Q: What chemical problem does this site pose for a binder?

A: The target, a YopX family protein from an unclassified Clostridium, mixes exposed hydrophobic side chains with amides and charges of both signs. A nanobody must cover the greasy parts while finding partners for the polar groups it buries. The structures and the changes in binding described here are computed, and no measurement confirms them.

Q: Here are the sequences, each numbered sequentially, without an antibody scheme.

Target: MREIKFRVRNFETNKFEDLSNIIITIDGTGLEIYKNDGMVIDNYEINQYTNINDINGIELYEGDIVKCRECNITCKIIFSEGAMYMLEWNDNKWGNNEKHYYGLRAFTLEKVGDIYNNSDLLF

Starting nanobody: QVQLVESGGRLVQTGGSLRLSCAASGDTSGIDTMGWFRQAPGKEREFVAAILLRSGRTYYADSVAGRFTISRDNAKNTVALQMNSLKPEDTAIYYCAAIAILRNAKVDYYWGQGTQVTVSS

In silico complex, binder last:
């Protein structure tokens, strides 16, 4: 069975929430997130678990930054318009935003961070 | 869209100091990190310094550590690079760069036009 897991980045606190301290609700009107004390979290981003782990067994989420061992590049994990998780590598040397895409299983991956805490790695 | 404009590049003598500035304009609400890259003739663009705007945490390339200081003014969306003890090896076009973190885990990259720094012997 596919595991359904999320993580929540709270932009008010600039931290990932501890999942034991929040409730995520989904109904016909959308998604809402509460802390256990009843406080609404309304400035956030949610990332889904890809069902792929890195070489060290670390769960990989949308928005993680990984090193591709075979190609020695640093990528971020995205959810593409084709309804799949992919690696995105962006060559910014010339300011042209040339983007390259690879499948998550194309390479051996090592998590090195995420886009919220380690955006400097995407330079 | 975000626009980055550098200023302050000029000719200086070895051992001199120079301050570069970069101003961000447009839809700046998602900008998370700003920094500086440089490119010397015939070489690839290399990282110089970065600052995470929310925390103020800074990062430097080994080649400039202790000589360069990146700083921010969050009220004006401006970052500066103070360059001290300049060497001929610091001669390059210096580019301001920014990363914006957008919804759905999207990341946008922005670059300035560059400003020339020349360090004479």
């Amino acid at each position: 069975m596919r595991e359904i897991k999320f993580r929540v980045r709270n932009f008010e606190t600039n931290k990932f929430e501890d999942l034991s301290n929040i409730i995520i609700t989904i109904d016909g009107t959308g998604l809402e997130i509460y802390k256990n004390d009843g406080m609404v979290i309304d400035n956030y981003e949610i990332n889904q678990y890809t069902n792929i782990n890195d070489i060290n067994g670390i769960e990989l989420y949308e928005g993680d930054i990984v090193k591709c061992r075979e190609c020695n590049i640093t990528c971020k994990i995205i959810f593409s318009e084709g309804a799949m998780y992919m690696l995105e590598w962006n060559d910014n040397k010339w300011g042209n935003n040339e983007k390259h895409y690879y499948g998550l299983r194309a390479f051996t991956l090592e998590k090195v961070g995420d886009i919220y805490n380690n955006s400097d790695l995407l330079f | 869209q975000v626009q980055l404009v550098e200023s302050g590049g000029r000719l200086v003598q070895t051992g001199g100091s120079l301050r570069l500035s970069c101003a961000a304009s447009g839809d700046t609400s998602g900008i998370d990190t700003m920094g500086w890259f440089r490119q010397a003739p015939g070489k690839e663009r290399e990282f110089v310094a970065a600052i995470l705007l929310r925390s103020g945490r800074t990062y430097y390339a080994d080649s400039v550590a202790g000589r360069f200081t990146i700083s921010r003014d969050n009220a004006k969306n401006t970052v500066a690079l103070q360059m001290n003890s300049l060497k001929p090896e610091d001669t390059a076009i210096y580019y301001c760069a920014a990363i914006a973190i957008l919804r759905n885990a999207k990341v946008d990259y922005y670059w300035g036009q560059g400003t020339q720094v020349t360090v004479s012997s």

Each design is compared with the template, the best so far. What does N104G+A105R do in CDR3?

A: It is predicted to be beneficial and becomes the template. Gly104 keeps the backbone hydrogen bond to target Glu45. Where Ala105 only grazed the target, Arg105 forms a salt bridge with Glu62, packs against Ile115 and hydrogen bonds to Glu45, Ile46, Asn47 and Lys76. Better loop anchoring may explain the gain, but neither mutation is isolated.

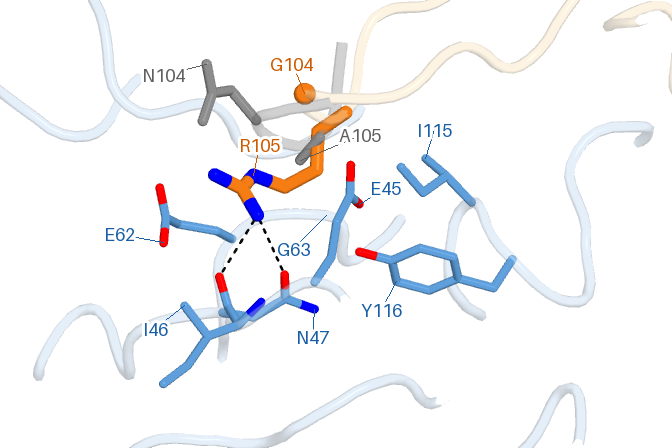
N104G+A105R near target Glu45, Asn47 and Glu62, with old side chains gray, new ones orange and target residues blue. These views use one predicted model apiece and draw its polar contacts as dashes; only those that persist from model to model count as bonds in the text.

Q: What about V107H, further along CDR3?

A: The calculation strongly disfavors it. Val107 rests against target Lys76 and Leu122, and with histidine there is no reliable binding pose. The larger, polar ring may not fit the loop as this template holds it.

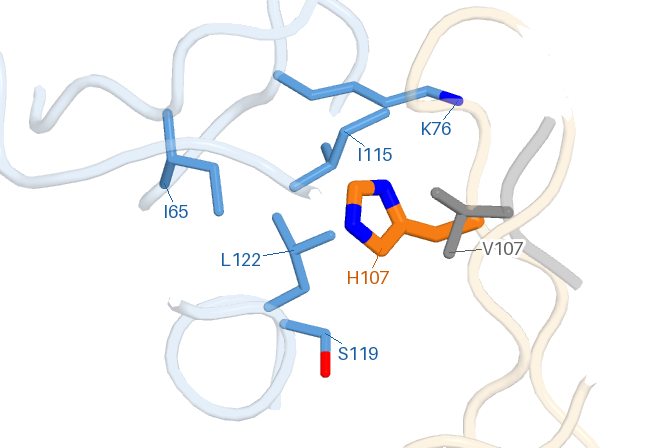
V107H, overlaid on the template's pose, near target Lys76 and Leu122.

Q: And I101V+D108S, in the same loop?

A: This is expected to hurt badly, and no dependable complex emerges. Ile101 packs against target Ser119, while Asp108 has no consistent partner. Those contacts do little to explain so large a loss.

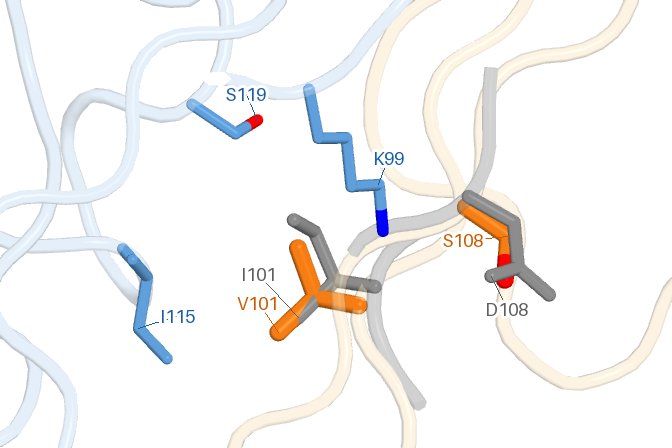
I101V+D108S near target Lys99, Ile115 and Ser119.

Q: How does R105N+K106R+V107Y fare?

A: The modelled interface deteriorates sharply, leaving the pose uncertain. The design removes the arginine that pairs with target Glu62, alters the peripheral Lys106, and puts a bulky ring where Val107 meets target Lys76 and Leu122. Crowding is plausible, but the mutations cannot be separated.

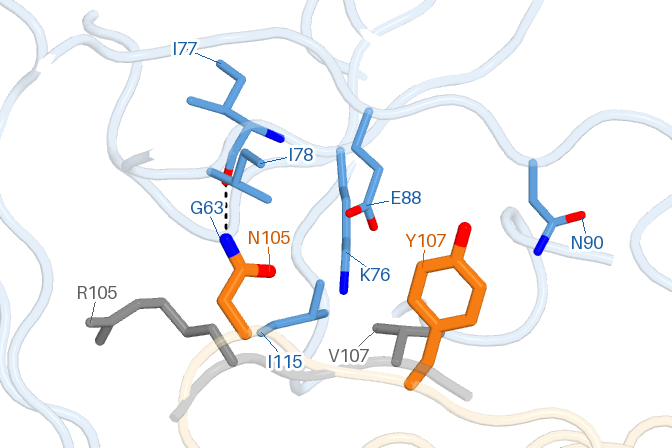
R105N and V107Y near target Lys76, Glu88 and Ile115.

Q: What happens with A97G+R103Q+K106T?

A: It is predicted to be highly deleterious, with no convincing pose. Ala97 touches target Phe123, Arg103 lies against target Phe11 and hydrogen bonds to Asn43, and Lys106 hardly engages. Shortening the first two could cost packing at separate parts of the site.

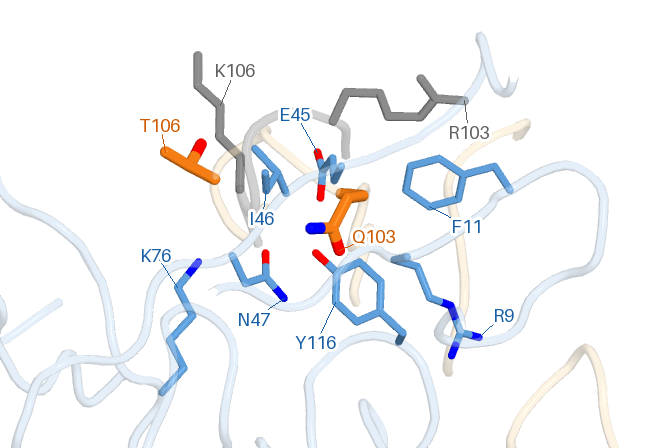
R103Q and K106T, overlaid on the template's pose, near target Phe11 and Lys76.

Q: What about R103Y+Y109L?

A: The pair is heavily disfavored, and its placement is unresolved. Besides replacing Arg103, it removes Tyr109, which lies across target Asn90, Asn92 and Asn97 and hydrogen bonds to the Leu122 backbone. Leucine's side chain cannot make that bond, though either mutation could be responsible.

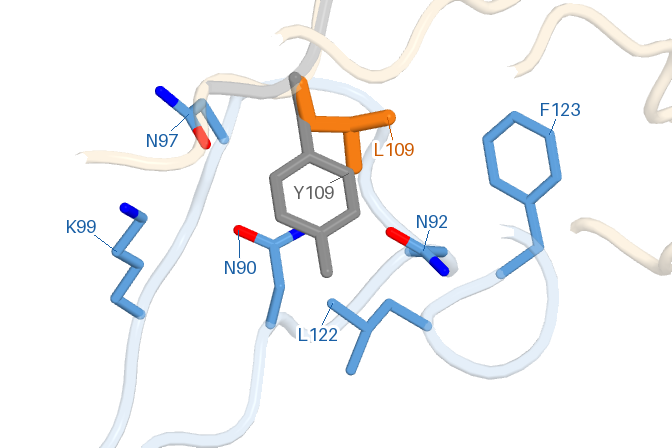
Y109L, overlaid on the template's pose, near target Asn90, Asn92 and Leu122.

Q: What does R105V do alone?

A: The modelled interface improves, making this the template. Valine gives up the salt bridge to target Glu62 and the bonds to Ile46 and Asn47, but keeps the backbone hydrogen bonds to Glu45 and Lys76. Binder Ile101 regains contact with target Ile115. The backbone bonds seem to be what matters, and a β-branched residue may support the extended shape they need.

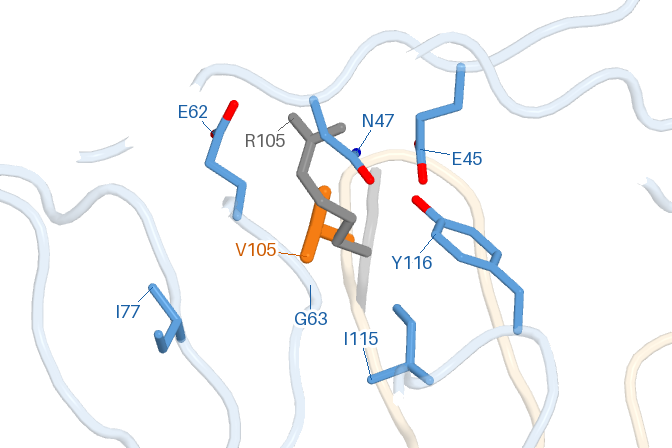
R105V near target Glu45, Glu62 and Ile115.

Q: And V107H on this template?

A: Here it is expected to help, and it is carried forward. His107 still packs against target Lys76 and Leu122, and adds hydrogen bonds to Lys76 and Asn90 that valine's side chain cannot make. The earlier V107H design differs only in having Arg105, so histidine's value depends on that neighbor, perhaps through room or charge around target Lys76.

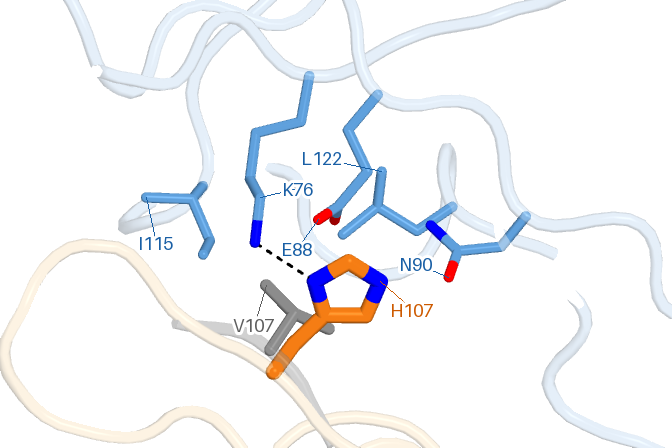
V107H near target Lys76, Asn90 and Leu122.

Q: How about T33A+Y59F+I101V, across all three CDRs?

A: The prediction is severely deleterious, with no trustworthy pose. Alanine removes the hydroxyl of Thr33, a residue that hydrogen bonds to target Ser119 and Asp120. Valine trims Ile101 beside target Ile115 and Ser119. Tyr59 has no steady contact in this template, so its part is unclear.

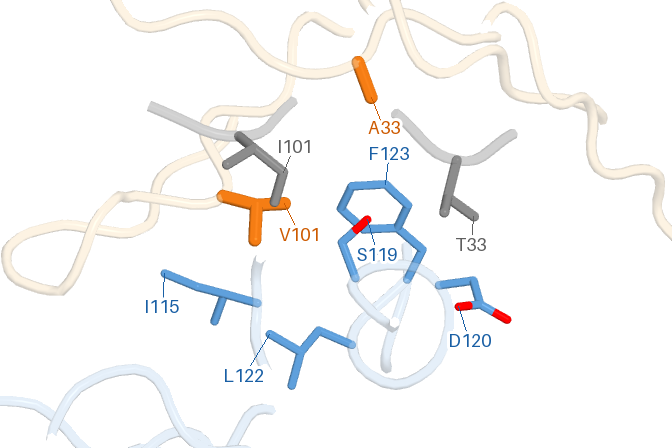
T33A and I101V near target Ile115, Ser119 and Asp120.

Q: What does D32S+L52N+Y109N give?

A: It is predicted to be neutral, so the template stays. Ser32 keeps the hydrogen bond to target Ser119. In CDR2, where Leu52 made only glancing contact, Asn52 bonds to target Asp120 and the Asn117 backbone. However, Asn109 loses much of tyrosine's packing, and binder Arg57 loses its salt bridge to Asp120. Gains and losses may cancel.

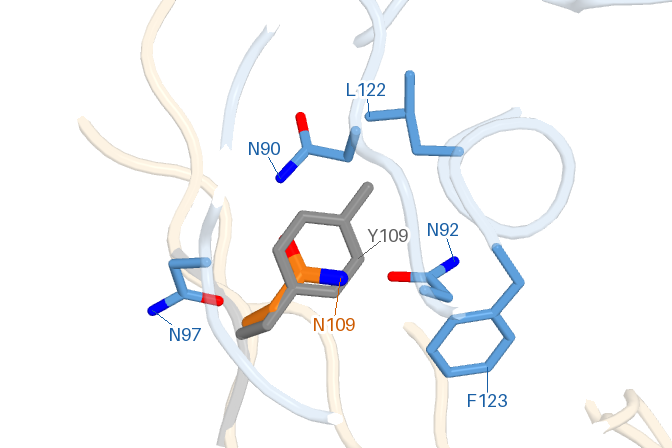
Y109N near target Asn92, Asn97 and Leu122.

Q: And T33A+L52N+I101V?

A: The calculation favors it, and it becomes the template. Ala33 loses threonine's hydrogen bonds but still packs against target Asp120 and Phe123, and Val101 keeps contact with target Ile115. Asn52 again bonds to target Asn117 and Asp120, plausibly replacing the lost polar contacts. The disfavored design with T33A and I101V had Leu52 and Phe59, so Asn52, Tyr59 or both account for the difference.

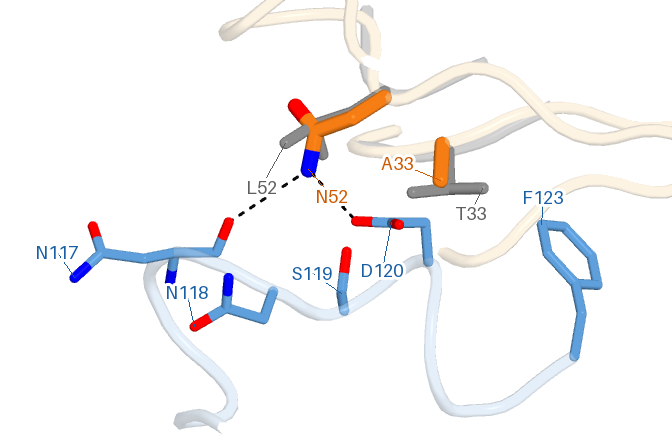
T33A and L52N near target Asn117, Asp120 and Phe123.

Q: What about K106R+Y109N?

A: The modelled interface is about as good as before, and the template stands. Arg106, like lysine, only brushes the target. Asn109 trades tyrosine's broad packing for hydrogen bonds to target Asn90 and Asn97, which may compensate among these amides.

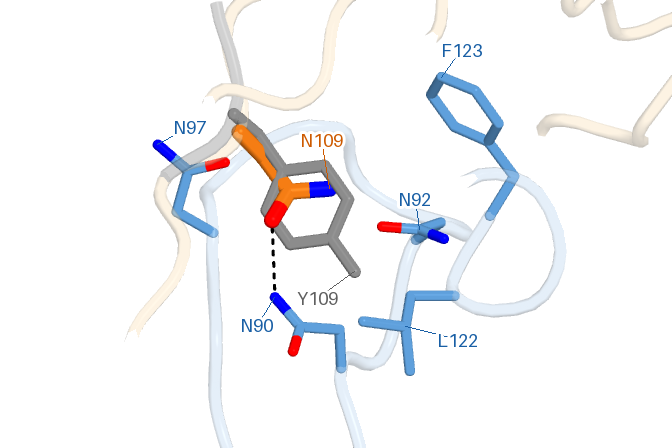
Y109N near target Asn90, Asn97 and Leu122.

Q: What does D32S do by itself in CDR1?

A: It is expected to make little difference and is not kept. Both residues hydrogen bond to target Ser119, suggesting that the negative charge is dispensable.

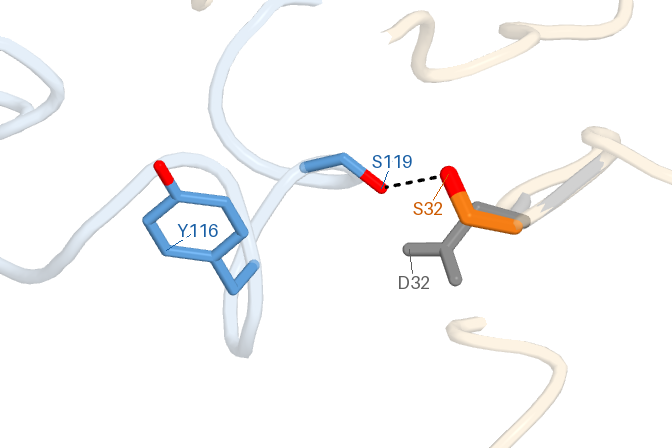
D32S near target Tyr116 and Ser119.

Q: And A97I, at the base of CDR3?

A: The predicted effect is neutral, so alanine stays. Either side chain packs against target Phe123, and the extra bulk finds no new partner.

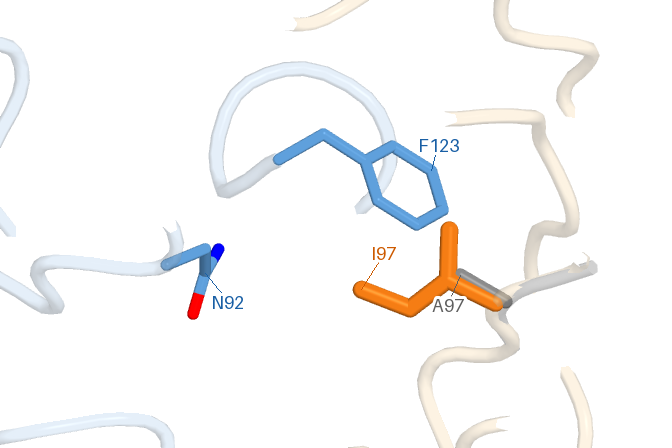
A97I near target Asn92 and Phe123.

Q: How does G30N+D32S+Y109N compare?

A: The calculation puts it roughly level with the template, which is retained. Position 30 has no regular contact with either residue, and Ser32 holds on to target Ser119. Asn109 makes just a backbone bond to target Asn97, so tyrosine's packing appears less essential than its extent suggests.

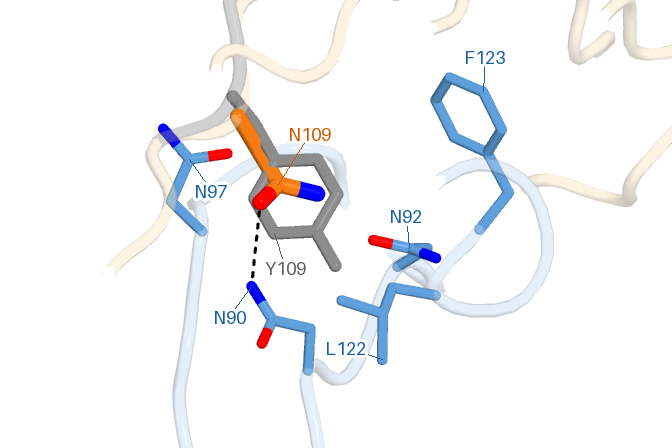
Y109N near target Asn90, Asn92 and Asn97.

Q: What about R57L+I99T+Y109E?

A: The modelled interface deteriorates greatly, and no clear pose remains. Leu57 cannot keep arginine's salt bridge to target Asp120. Threonine makes position 99 smaller and more polar where isoleucine covers target Leu122 and Phe123, and Glu109 brings a charge beside Leu122. Any of these could contribute.

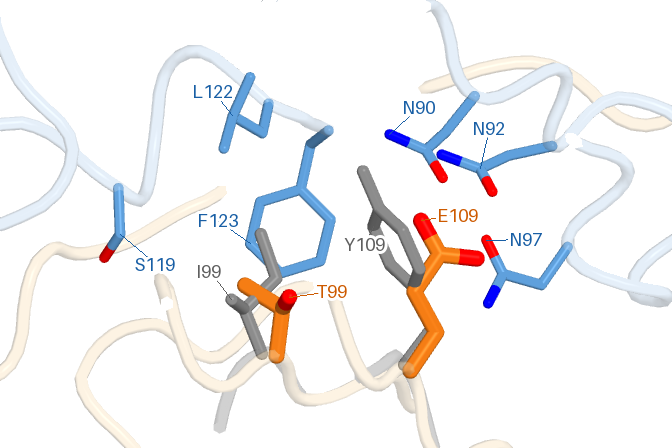
I99T and Y109E, overlaid on the template's pose, near target Leu122 and Phe123.

Q: And H107N?

A: It is expected to hurt considerably, with no well-defined complex. His107 hydrogen bonds to target Lys76 and Asn90 while packing against Ile115 and Leu122. Asparagine is also polar, but probably lacks the reach and surface to do both jobs.

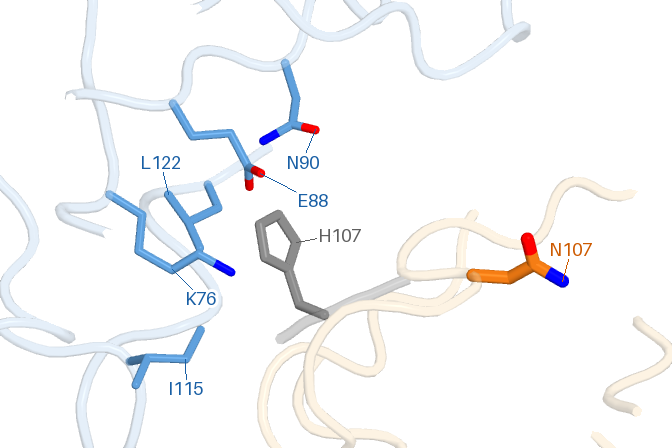
H107N, overlaid on the template's pose, near target Lys76, Asn90 and Leu122.

Q: Which design is best overall?

A: The one carrying T33A+L52N+I101V+N104G+A105V+V107H. It is predicted to be far better than the start, with a confidently modelled interface.

Its sequence: QVQLVESGGRLVQTGGSLRLSCAASGDTSGIDAMGWFRQAPGKEREFVAAINLRSGRTYYADSVAGRFTISRDNAKNTVALQMNSLKPEDTAIYYCAAIAVLRGVKHDYYWGQGTQVTVSS

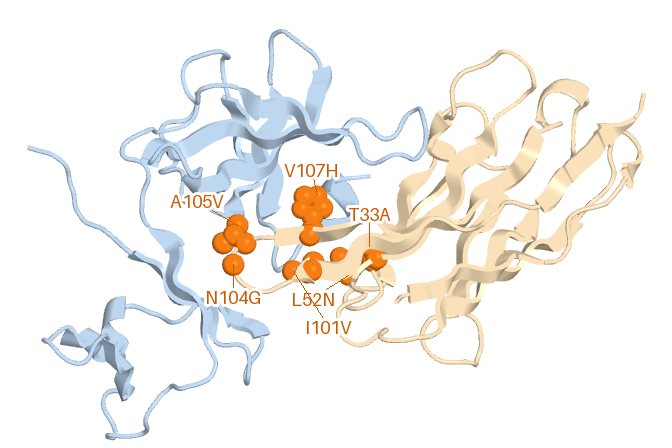
The final complex, with the target pale blue, the binder pale orange and side chains that differ from the start as orange spheres.

Q: So what does this target want from a binder?

A: The predictions favor nonpolar cover for target Phe123, supplied by binder Ala33, Phe37, Phe47, Ala50, Ala97 and Ile99, with Ile99 also reaching Leu122. Target Ser119 and Asp120 suit polar partners: aspartate or serine at binder position 32, along with Asn52, Arg57 and Tyr59. In CDR3, they favor Gly104 and Val105 making backbone bonds to target Glu45 and Lys76, followed by His107, which both packs and hydrogen bonds. Position 109 accepts tyrosine or asparagine, and extra bulk at 97 gains nothing.

The calculations argue against asparagine at 107, and against histidine there alongside Arg105. Replacing Arg103, or combining polar residues at 99 and 109 with the loss of Arg57, also looks risky, though that evidence comes only from combined mutations.